Side chains at the interface between a nanobody and UPF0102 protein J5692_05175

The target, UPF0102 protein J5692_05175 from Bacteroidales: MDATGKRGEDAAALWLESRGHSILSRNWRGGRVELDIVSIDPEGIHFVEVKSRTAPVMADPAVNVNYAKQQHLVAAARKWLKGNPAFGDHEIFFDIITVIFDHKETHINYYRQAFIPTYA

The starting nanobody: QVQLVESGGGLVQAGGSLRLSCGASGTTSGIVSMGWYRQASGKQRELVASIFTNGLLLYADSVKGRFTISRDNAKNTVYLQMNSLKPEDTAVYYCKAIRLVDGPFVAYWGQGTQVTVSS

Modelled complex:
């Protein structure tokens, strides 16, 4: 992860904490899968993807998650949960945080539940 | 290893109050949360309340407004103040600690303390 990505993830983690989350994992790797941030709040466990950019931007970063990316994130989340059964009794969410660095300001947008996995 | 010792359970009439306490000892570095679960006869163990080191509080919907979890400033001890108790609160209450040192999170459980609420 490059310096801009690290700055963005640091900012996202601090923002999540300020909004009542506790950070469980950062930059987690489970074999071939990875997760940017895993956090917990009163509603459950959040698997948070961080997208960072330096201003100017033409539009907000895309927050739609295509099916292939959704499958990869779900696989990563399942592996994290299997490795951490201490947290197996919580609801799970897949979120996106966008971080835009703009001169002296940092702009953060949080997209809670950016997608819902389709499972029976 | 973390050892958890619960106390404060007992028999109480509906509408009454109890205060549970749970002390953690042993290798307590890396504890990220402590809390309470309960298991009524014939039912699955369920979260009641949990407190994280950053102050995050989790409560089951069924106990919100009636139960309060807190942590001793001397740390490694948590309390559950249970007010306005109902017969439905009858269960064995287990203390749980979650610890992270180097690897996955590990849960530790106490032996449980019985809470019985009579009508």

The site on the target combines strand residues Ser22, Leu24 and Ile40, helix residue Trp80, and loop residues including Pro42, Asn84, Ala86, Phe87, Asp89 and His90. The nanobody meets it mainly through its CDR2 and CDR3 loops. Numbering is sequential along each chain, rather than by an antibody scheme.

Nothing here is measured: the structures are computed, and every effect on binding reflects how a prediction model judges the interface. Each mutant is made from the best design so far, initially the starting nanobody, and compared with it. Replacements are always in the nanobody.

Problem: A mutant has asparagine in place of Phe52 and tryptophan in place of Leu58, both in CDR2, and leucine in place of Ile98 in CDR3. On the target, Phe52 touches Ser22, Ile40 and Phe87, Leu58 touches Pro42, and Ile98 touches Ala86 and Phe87. How does it fare?

Solution: It is a far poorer predicted binder, with no reliable placement on the target. Losing an aromatic ring from a nonpolar patch may contribute, but the replacements cannot be judged separately.

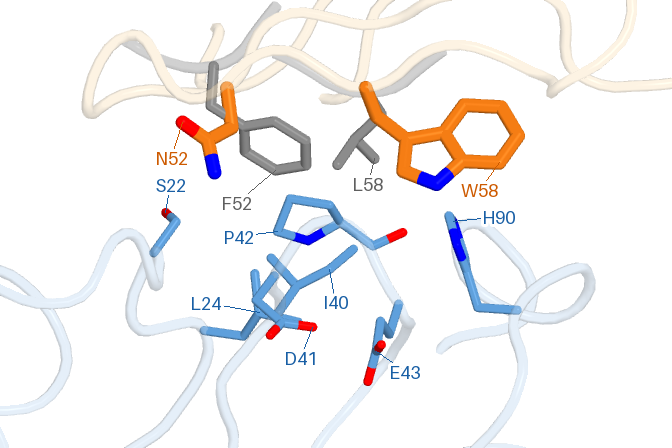
Asn52 and Trp58 are overlaid on the earlier pose near target Ser22, Ile40 and Pro42, with old side chains gray, new ones orange and target residues blue. Throughout, dashed lines are the polar contacts of just the one model drawn; the description keeps to bonds found in a majority of the models.

Problem: What follows from histidine in place of Leu56, isoleucine in place of Leu58 and glycine in place of Phe105? Leu56, in CDR2, rests against target Ile40, Asp41 and Pro42, and Leu58 against Pro42. Phe105, in CDR3, contacts target Leu24, Trp80 and Phe87, while its backbone hydrogen-bonds to Asn84.

Solution: The combination is predicted to weaken binding greatly, and its position is uncertain. Glycine leaves no side chain for the hydrophobic cluster, though either CDR2 replacement could share the blame.

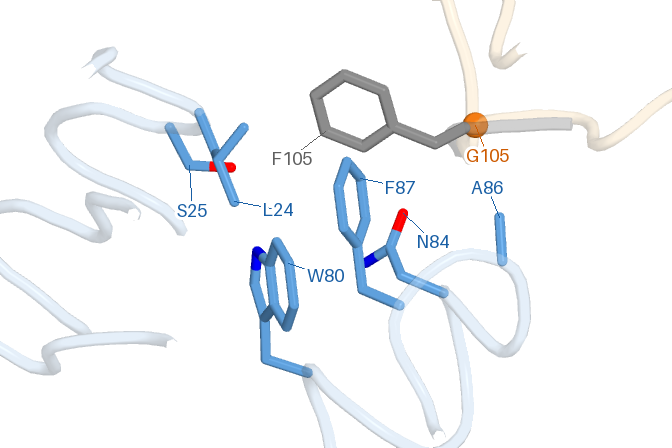
Gly105 is overlaid on the earlier pose near target Leu24, Trp80 and Phe87.

Problem: How does glutamate in place of Phe105, alone, suit the ring's neighbors, target Leu24, Trp80 and Phe87?

Solution: It is predicted to be strongly deleterious, and no dependable complex emerges. These nonpolar residues probably offer a charged group nothing to make up for shedding its water.

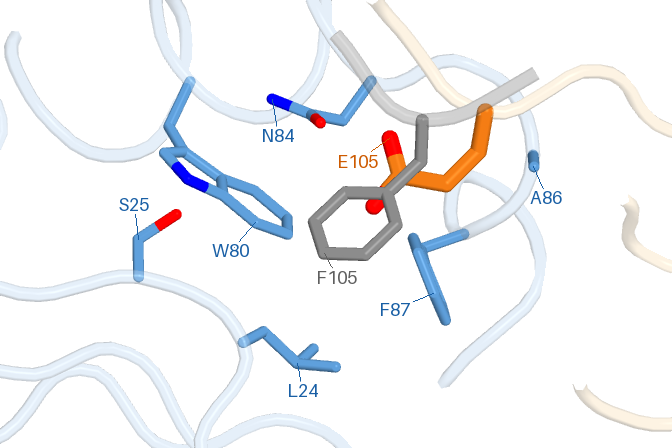
Glu105 is shown with target Leu24, Trp80 and Phe87.

Problem: Phe52, Ile98 and Phe105 all touch target Phe87. What happens with isoleucine in place of Phe52 and leucine in place of both Ile98 and Phe105?

Solution: This mutant is a much poorer predicted binder and lacks a credible docking position. All the new side chains are hydrophobic, which suggests that shape or aromatic character matters too.

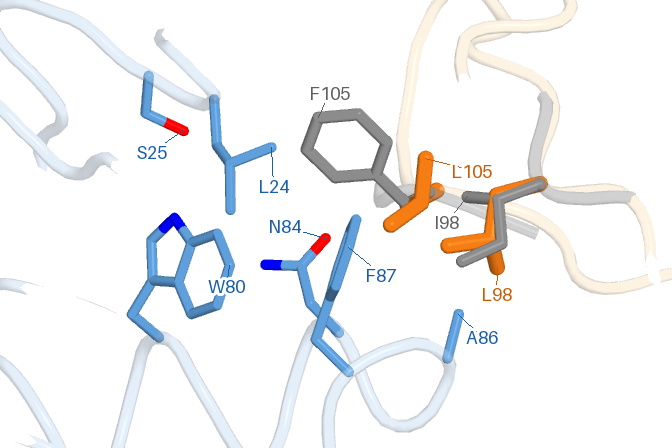
Leu105 and Leu98 are overlaid on the earlier pose near target Leu24, Ala86 and Phe87.

Problem: Consider methionine in place of Leu58, tyrosine in place of Phe105 and isoleucine in place of Val106. Leu58 touches target Pro42, Phe105 sits against Leu24, Trp80 and Phe87, and Val106, in CDR3, grazes Ala86. What is the effect?

Solution: Together they are predicted to strengthen binding, and all are carried forward. Met58 reaches target Ile40 and His90 as well as Pro42. Tyr105 keeps the earlier contacts and adds a hydrogen bond to the backbone of target Leu24, while Ile106 still only grazes Ala86. Longer reach and the added bond are plausible reasons, but neither is tested alone.

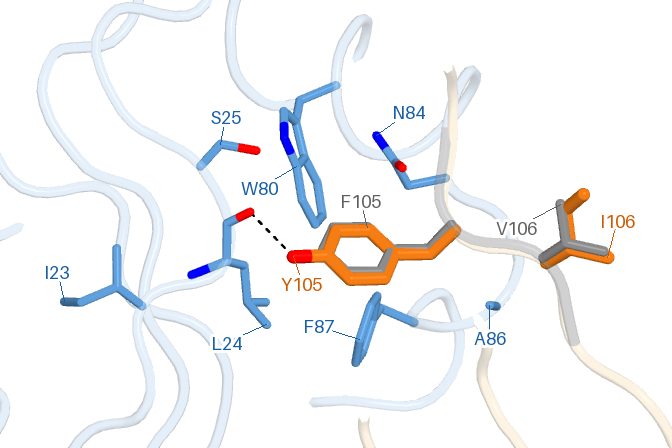
Tyr105 and Ile106 are shown with target Leu24, Trp80, Ala86 and Phe87.

Problem: Asn54, in CDR2, hydrogen-bonds to the backbone of target His21 and leans on Ser22. What does serine in place of Asn54 do?

Solution: It gives a better predicted binder and joins the best design so far. Ser54 hydrogen-bonds to target Ser22 instead. The shorter polar side chain may fit this strand more comfortably.

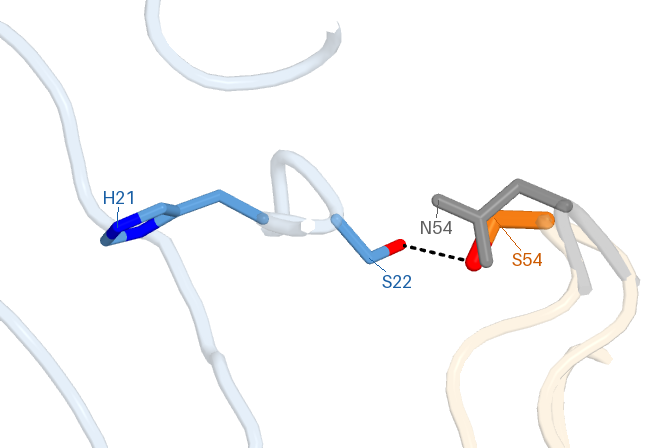
Ser54 is shown with target His21 and Ser22.

Problem: Lys96, in CDR3, hydrogen-bonds to the backbone of target Ala86. How does isoleucine in place of Lys96 compare?

Solution: It is predicted to weaken binding sharply. Ile96 makes no lasting contact, and packing is also lost between nanobody Tyr37 and target Asp89, and between nanobody Ala107 and target Ala86. The lysine's amino group seems to hold this target loop close.

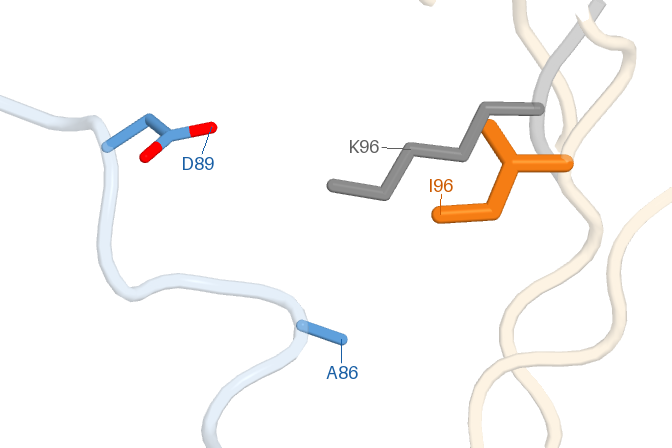
Ile96 is shown with target Ala86 and Asp89.

Problem: A mutant combines glycine in place of Ser54, phenylalanine in place of Ile98 and histidine in place of Pro104. Ser54 bonds to target Ser22, Ile98 lies against Ala86 and Phe87, and Pro104, in CDR3, brushes Gly83 and Asn84. What results?

Solution: The set is predicted to be highly deleterious, leaving the binding geometry unresolved. Glycine gives up a hydroxyl and phenylalanine may crowd the target loop, but the cause is not isolated.

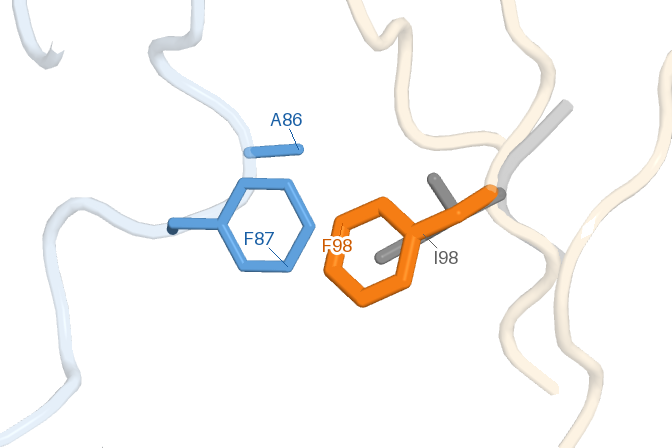
Phe98 is shown with target Ala86 and Phe87.

Problem: Leu56 contacts target Ile40, Asp41 and Pro42. What is the effect of its isomer, isoleucine, in place of Leu56?

Solution: The mutant is a far poorer predicted binder. Ile56 keeps those contacts and adds target His21 and Ser22, so the contacts do not explain the loss. Branching nearer the backbone may impose an awkward fit.

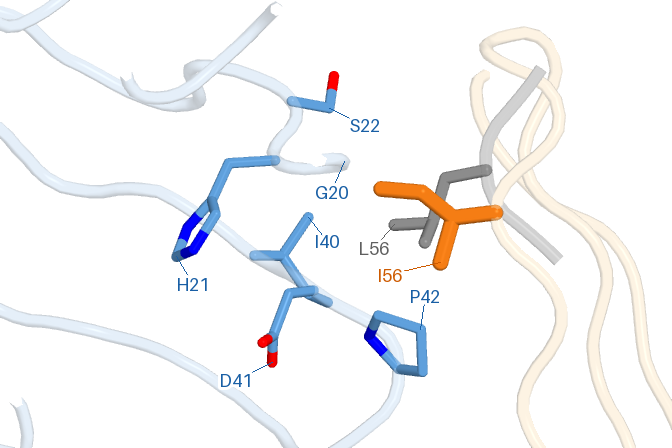
Ile56 is shown with target His21, Ser22, Ile40, Asp41 and Pro42.

Problem: Tyr105 lies against target Leu24 and Phe87 and hydrogen-bonds to the Leu24 backbone. What happens with leucine in place of Tyr105?

Solution: Binding is predicted to weaken greatly, and the nanobody finds no convincing position. Leucine lacks both ring and hydroxyl. Since the starting phenylalanine docks without a hydroxyl, the ring is probably the larger loss.

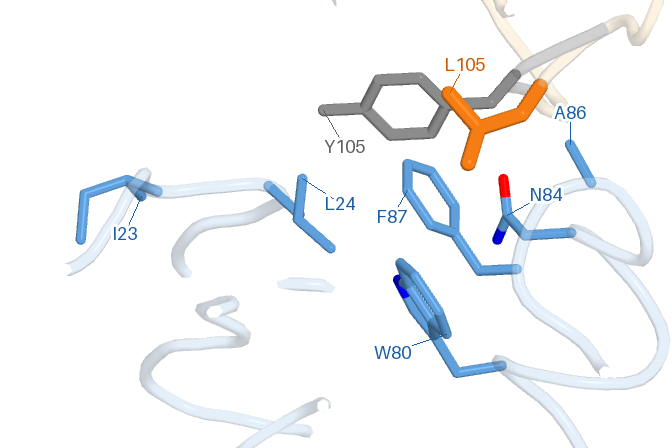
Leu105 is overlaid on the earlier pose near target Leu24, Trp80 and Phe87.

Problem: Phe52 now rests on target Ile40 and Phe87. How does lysine in place of Phe52 fare?

Solution: It is predicted to be severely deleterious, with no trustworthy pose. A flexible, charged chain is likely a poor substitute for a flat ring against these hydrophobic residues.

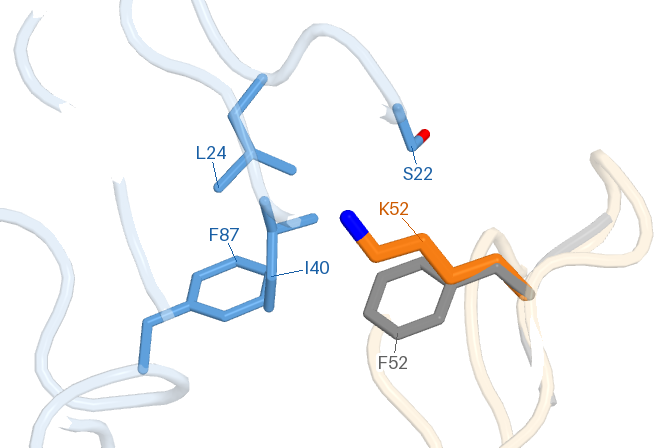
Lys52 is overlaid on the earlier pose near target Ile40 and Phe87.

Problem: What about tyrosine in place of Phe52, beside the same target Ile40 and Phe87?

Solution: This replacement is predicted to be about neutral, and Phe52 stays. Tyr52 keeps the same contacts and forms no hydrogen bond to the target, so the ring apparently does the work.

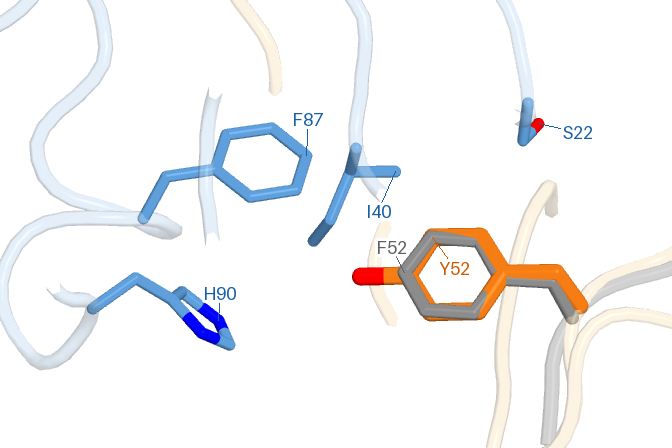
Tyr52 is shown with target Ile40, Phe87 and His90.

Problem: What comes of tyrosine in place of Lys96, the residue bonded to the backbone of target Ala86?

Solution: A much poorer predicted binder results, its placement in doubt. Tyrosine can donate a hydrogen bond but, like isoleucine, lacks the flexible reach and positive charge that probably suit a loop bearing target Asp89.

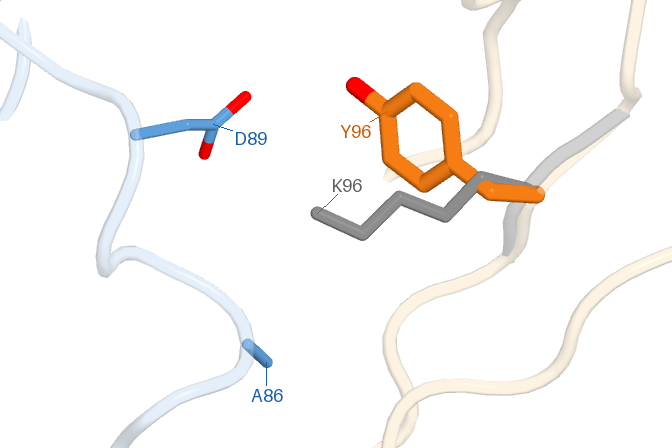
Tyr96 is overlaid on the earlier pose near target Ala86 and Asp89.

Problem: Take methionine in place of Leu57, asparagine in place of Pro104 and methionine in place of Tyr105. Leu57, in CDR2, skims target Pro42, Pro104 skims Gly83 and Asn84, and Tyr105 engages Leu24, Asn84 and Phe87. How does this mutant compare?

Solution: It is predicted to weaken binding markedly, and no clear arrangement emerges. Losing the ring at 105 is the likeliest cause, given the earlier mutants, though the other replacements may contribute.

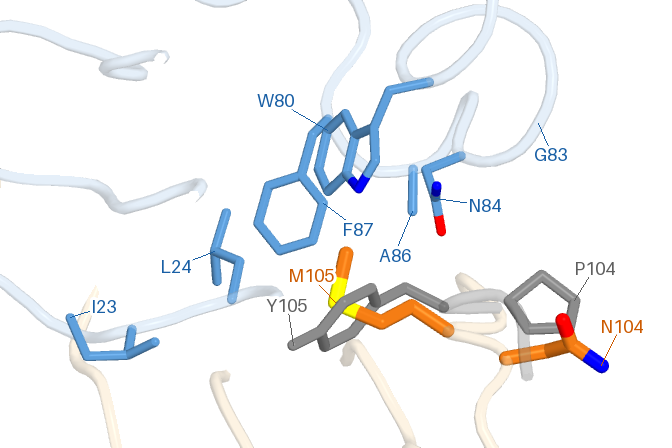
Met105 and Asn104 are overlaid on the earlier pose near target Leu24, Asn84 and Phe87.

Problem: How does tyrosine in place of Leu56 suit the leucine's partners, target Ile40, Asp41 and Pro42?

Solution: It is predicted to be strongly deleterious, and the complex cannot be modelled with confidence. The ring may be too large and rigid for a spot that seems particular about shape.

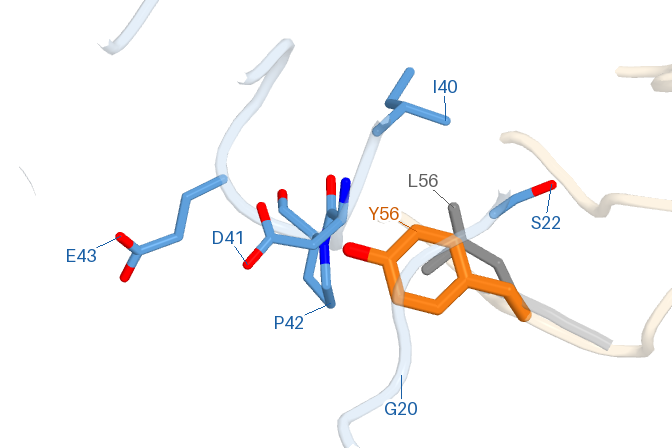
Tyr56 is overlaid on the earlier pose near target Ile40, Asp41 and Pro42.

Problem: What does tryptophan in place of Phe52 do to the contact with target Ile40 and Phe87?

Solution: The mutant is a poorer predicted binder, though the drop is less severe than with lysine. Trp52 keeps both partners and also reaches target Leu24. Its bulk may strain a fit that suits a single ring.

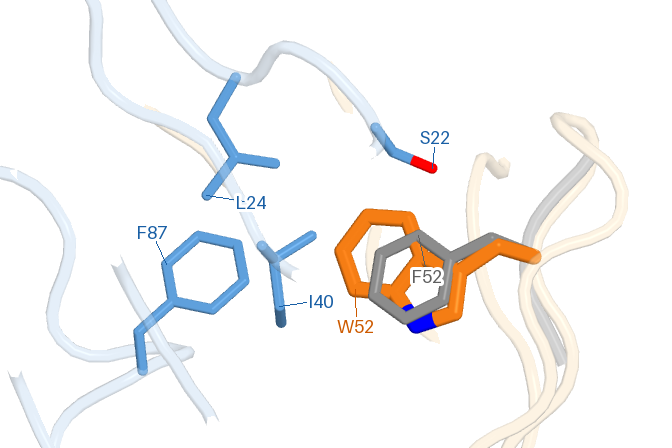
Trp52 is shown with target Leu24, Ile40 and Phe87.

Problem: Val32, in CDR1, has no persistent contact with the target. What is the effect of leucine in place of Val32?

Solution: It is predicted to weaken binding. Leu32 makes only glancing contact with target Leu24 and Phe87, which does not explain the decline. It might disturb the nanobody side chains already gathered there.

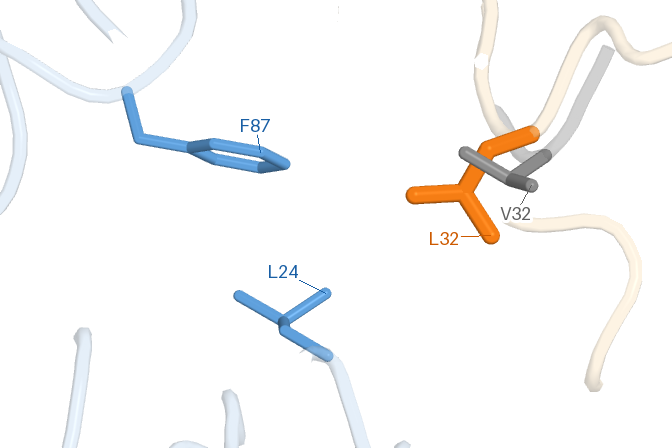
Leu32 is shown with target Leu24 and Phe87.

Problem: What happens with proline in place of Leu56, next to target Ile40, Asp41 and Pro42?

Solution: This is a far poorer predicted binder, without a settled position. Proline lacks leucine's reach and restricts the backbone, so it may both lose packing and distort CDR2.

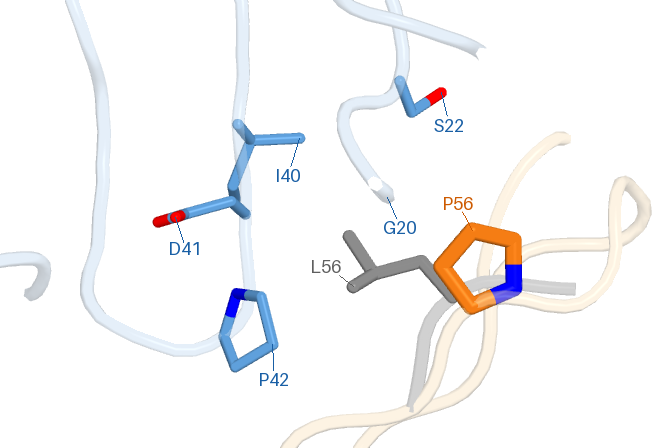
Pro56 is overlaid on the earlier pose near target Ile40, Asp41 and Pro42.

Problem: Pro104 lightly touches target Gly83 and Asn84. How does serine in place of Pro104 compare?

Solution: It is predicted to be beneficial and is kept. Ser104 merely brushes target Asn84, so direct contacts do not account for the gain. A freer backbone may help neighboring Tyr105 settle.

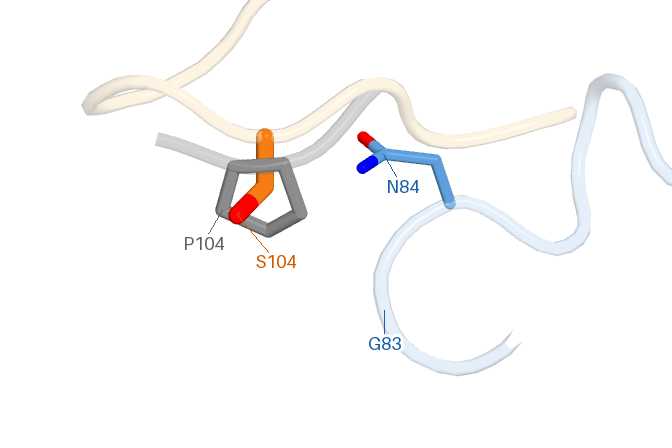
Ser104 is shown with target Gly83 and Asn84.

The best design overall carries Ser54, Met58, Ser104, Tyr105 and Ile106. It is a far better predicted binder than the starting nanobody, and its interface is modelled with confidence.

Its sequence: QVQLVESGGGLVQAGGSLRLSCGASGTTSGIVSMGWYRQASGKQRELVASIFTSGLLMYADSVKGRFTISRDNAKNTVYLQMNSLKPEDTAVYYCKAIRLVDGSYIAYWGQGTQVTVSS

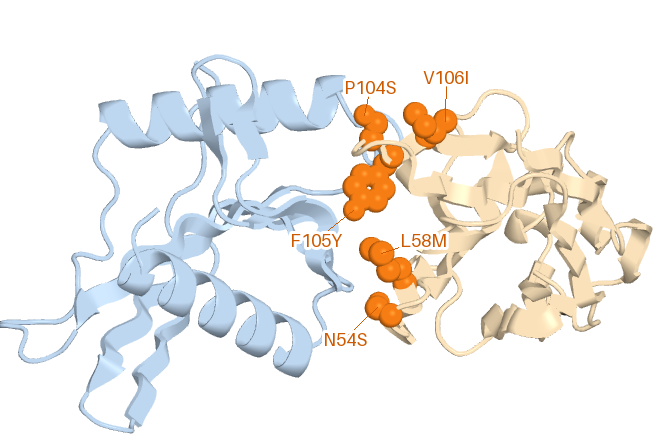
The whole final complex shows the target in pale blue, the nanobody in pale orange and the side chains that differ from the start as orange spheres.

The predictions favor a binder that covers the target's hydrophobic patch with well-fitted rings. Nanobody position 105 needs an aromatic side chain against target Leu24, Trp80 and Phe87, with tyrosine also bonding to the Leu24 backbone. Position 52 suits phenylalanine or tyrosine against target Ile40 and Phe87. Leucine at 56 and methionine at 58 cover the surface around target Pro42, and Ile98 lies against target Ala86 and Phe87, although 58 and 98 are never varied alone.

At the polar edges, the predictions favor serine at 54, bonded to target Ser22, and lysine at 96, which in the final model bonds to the backbone of target Ala86 and forms a salt bridge with Asp89. Framework Tyr37 of the nanobody also hydrogen-bonds to that aspartate. At 104, serine is preferred to proline.

The predictions argue against charge at 52 or 105, losing the ring at 105, extra bulk at 32 or 52, and replacing Leu56 or Lys96. Touching more of this target does not by itself make a better predicted binder; the shape and chemistry of each side chain appear to matter more.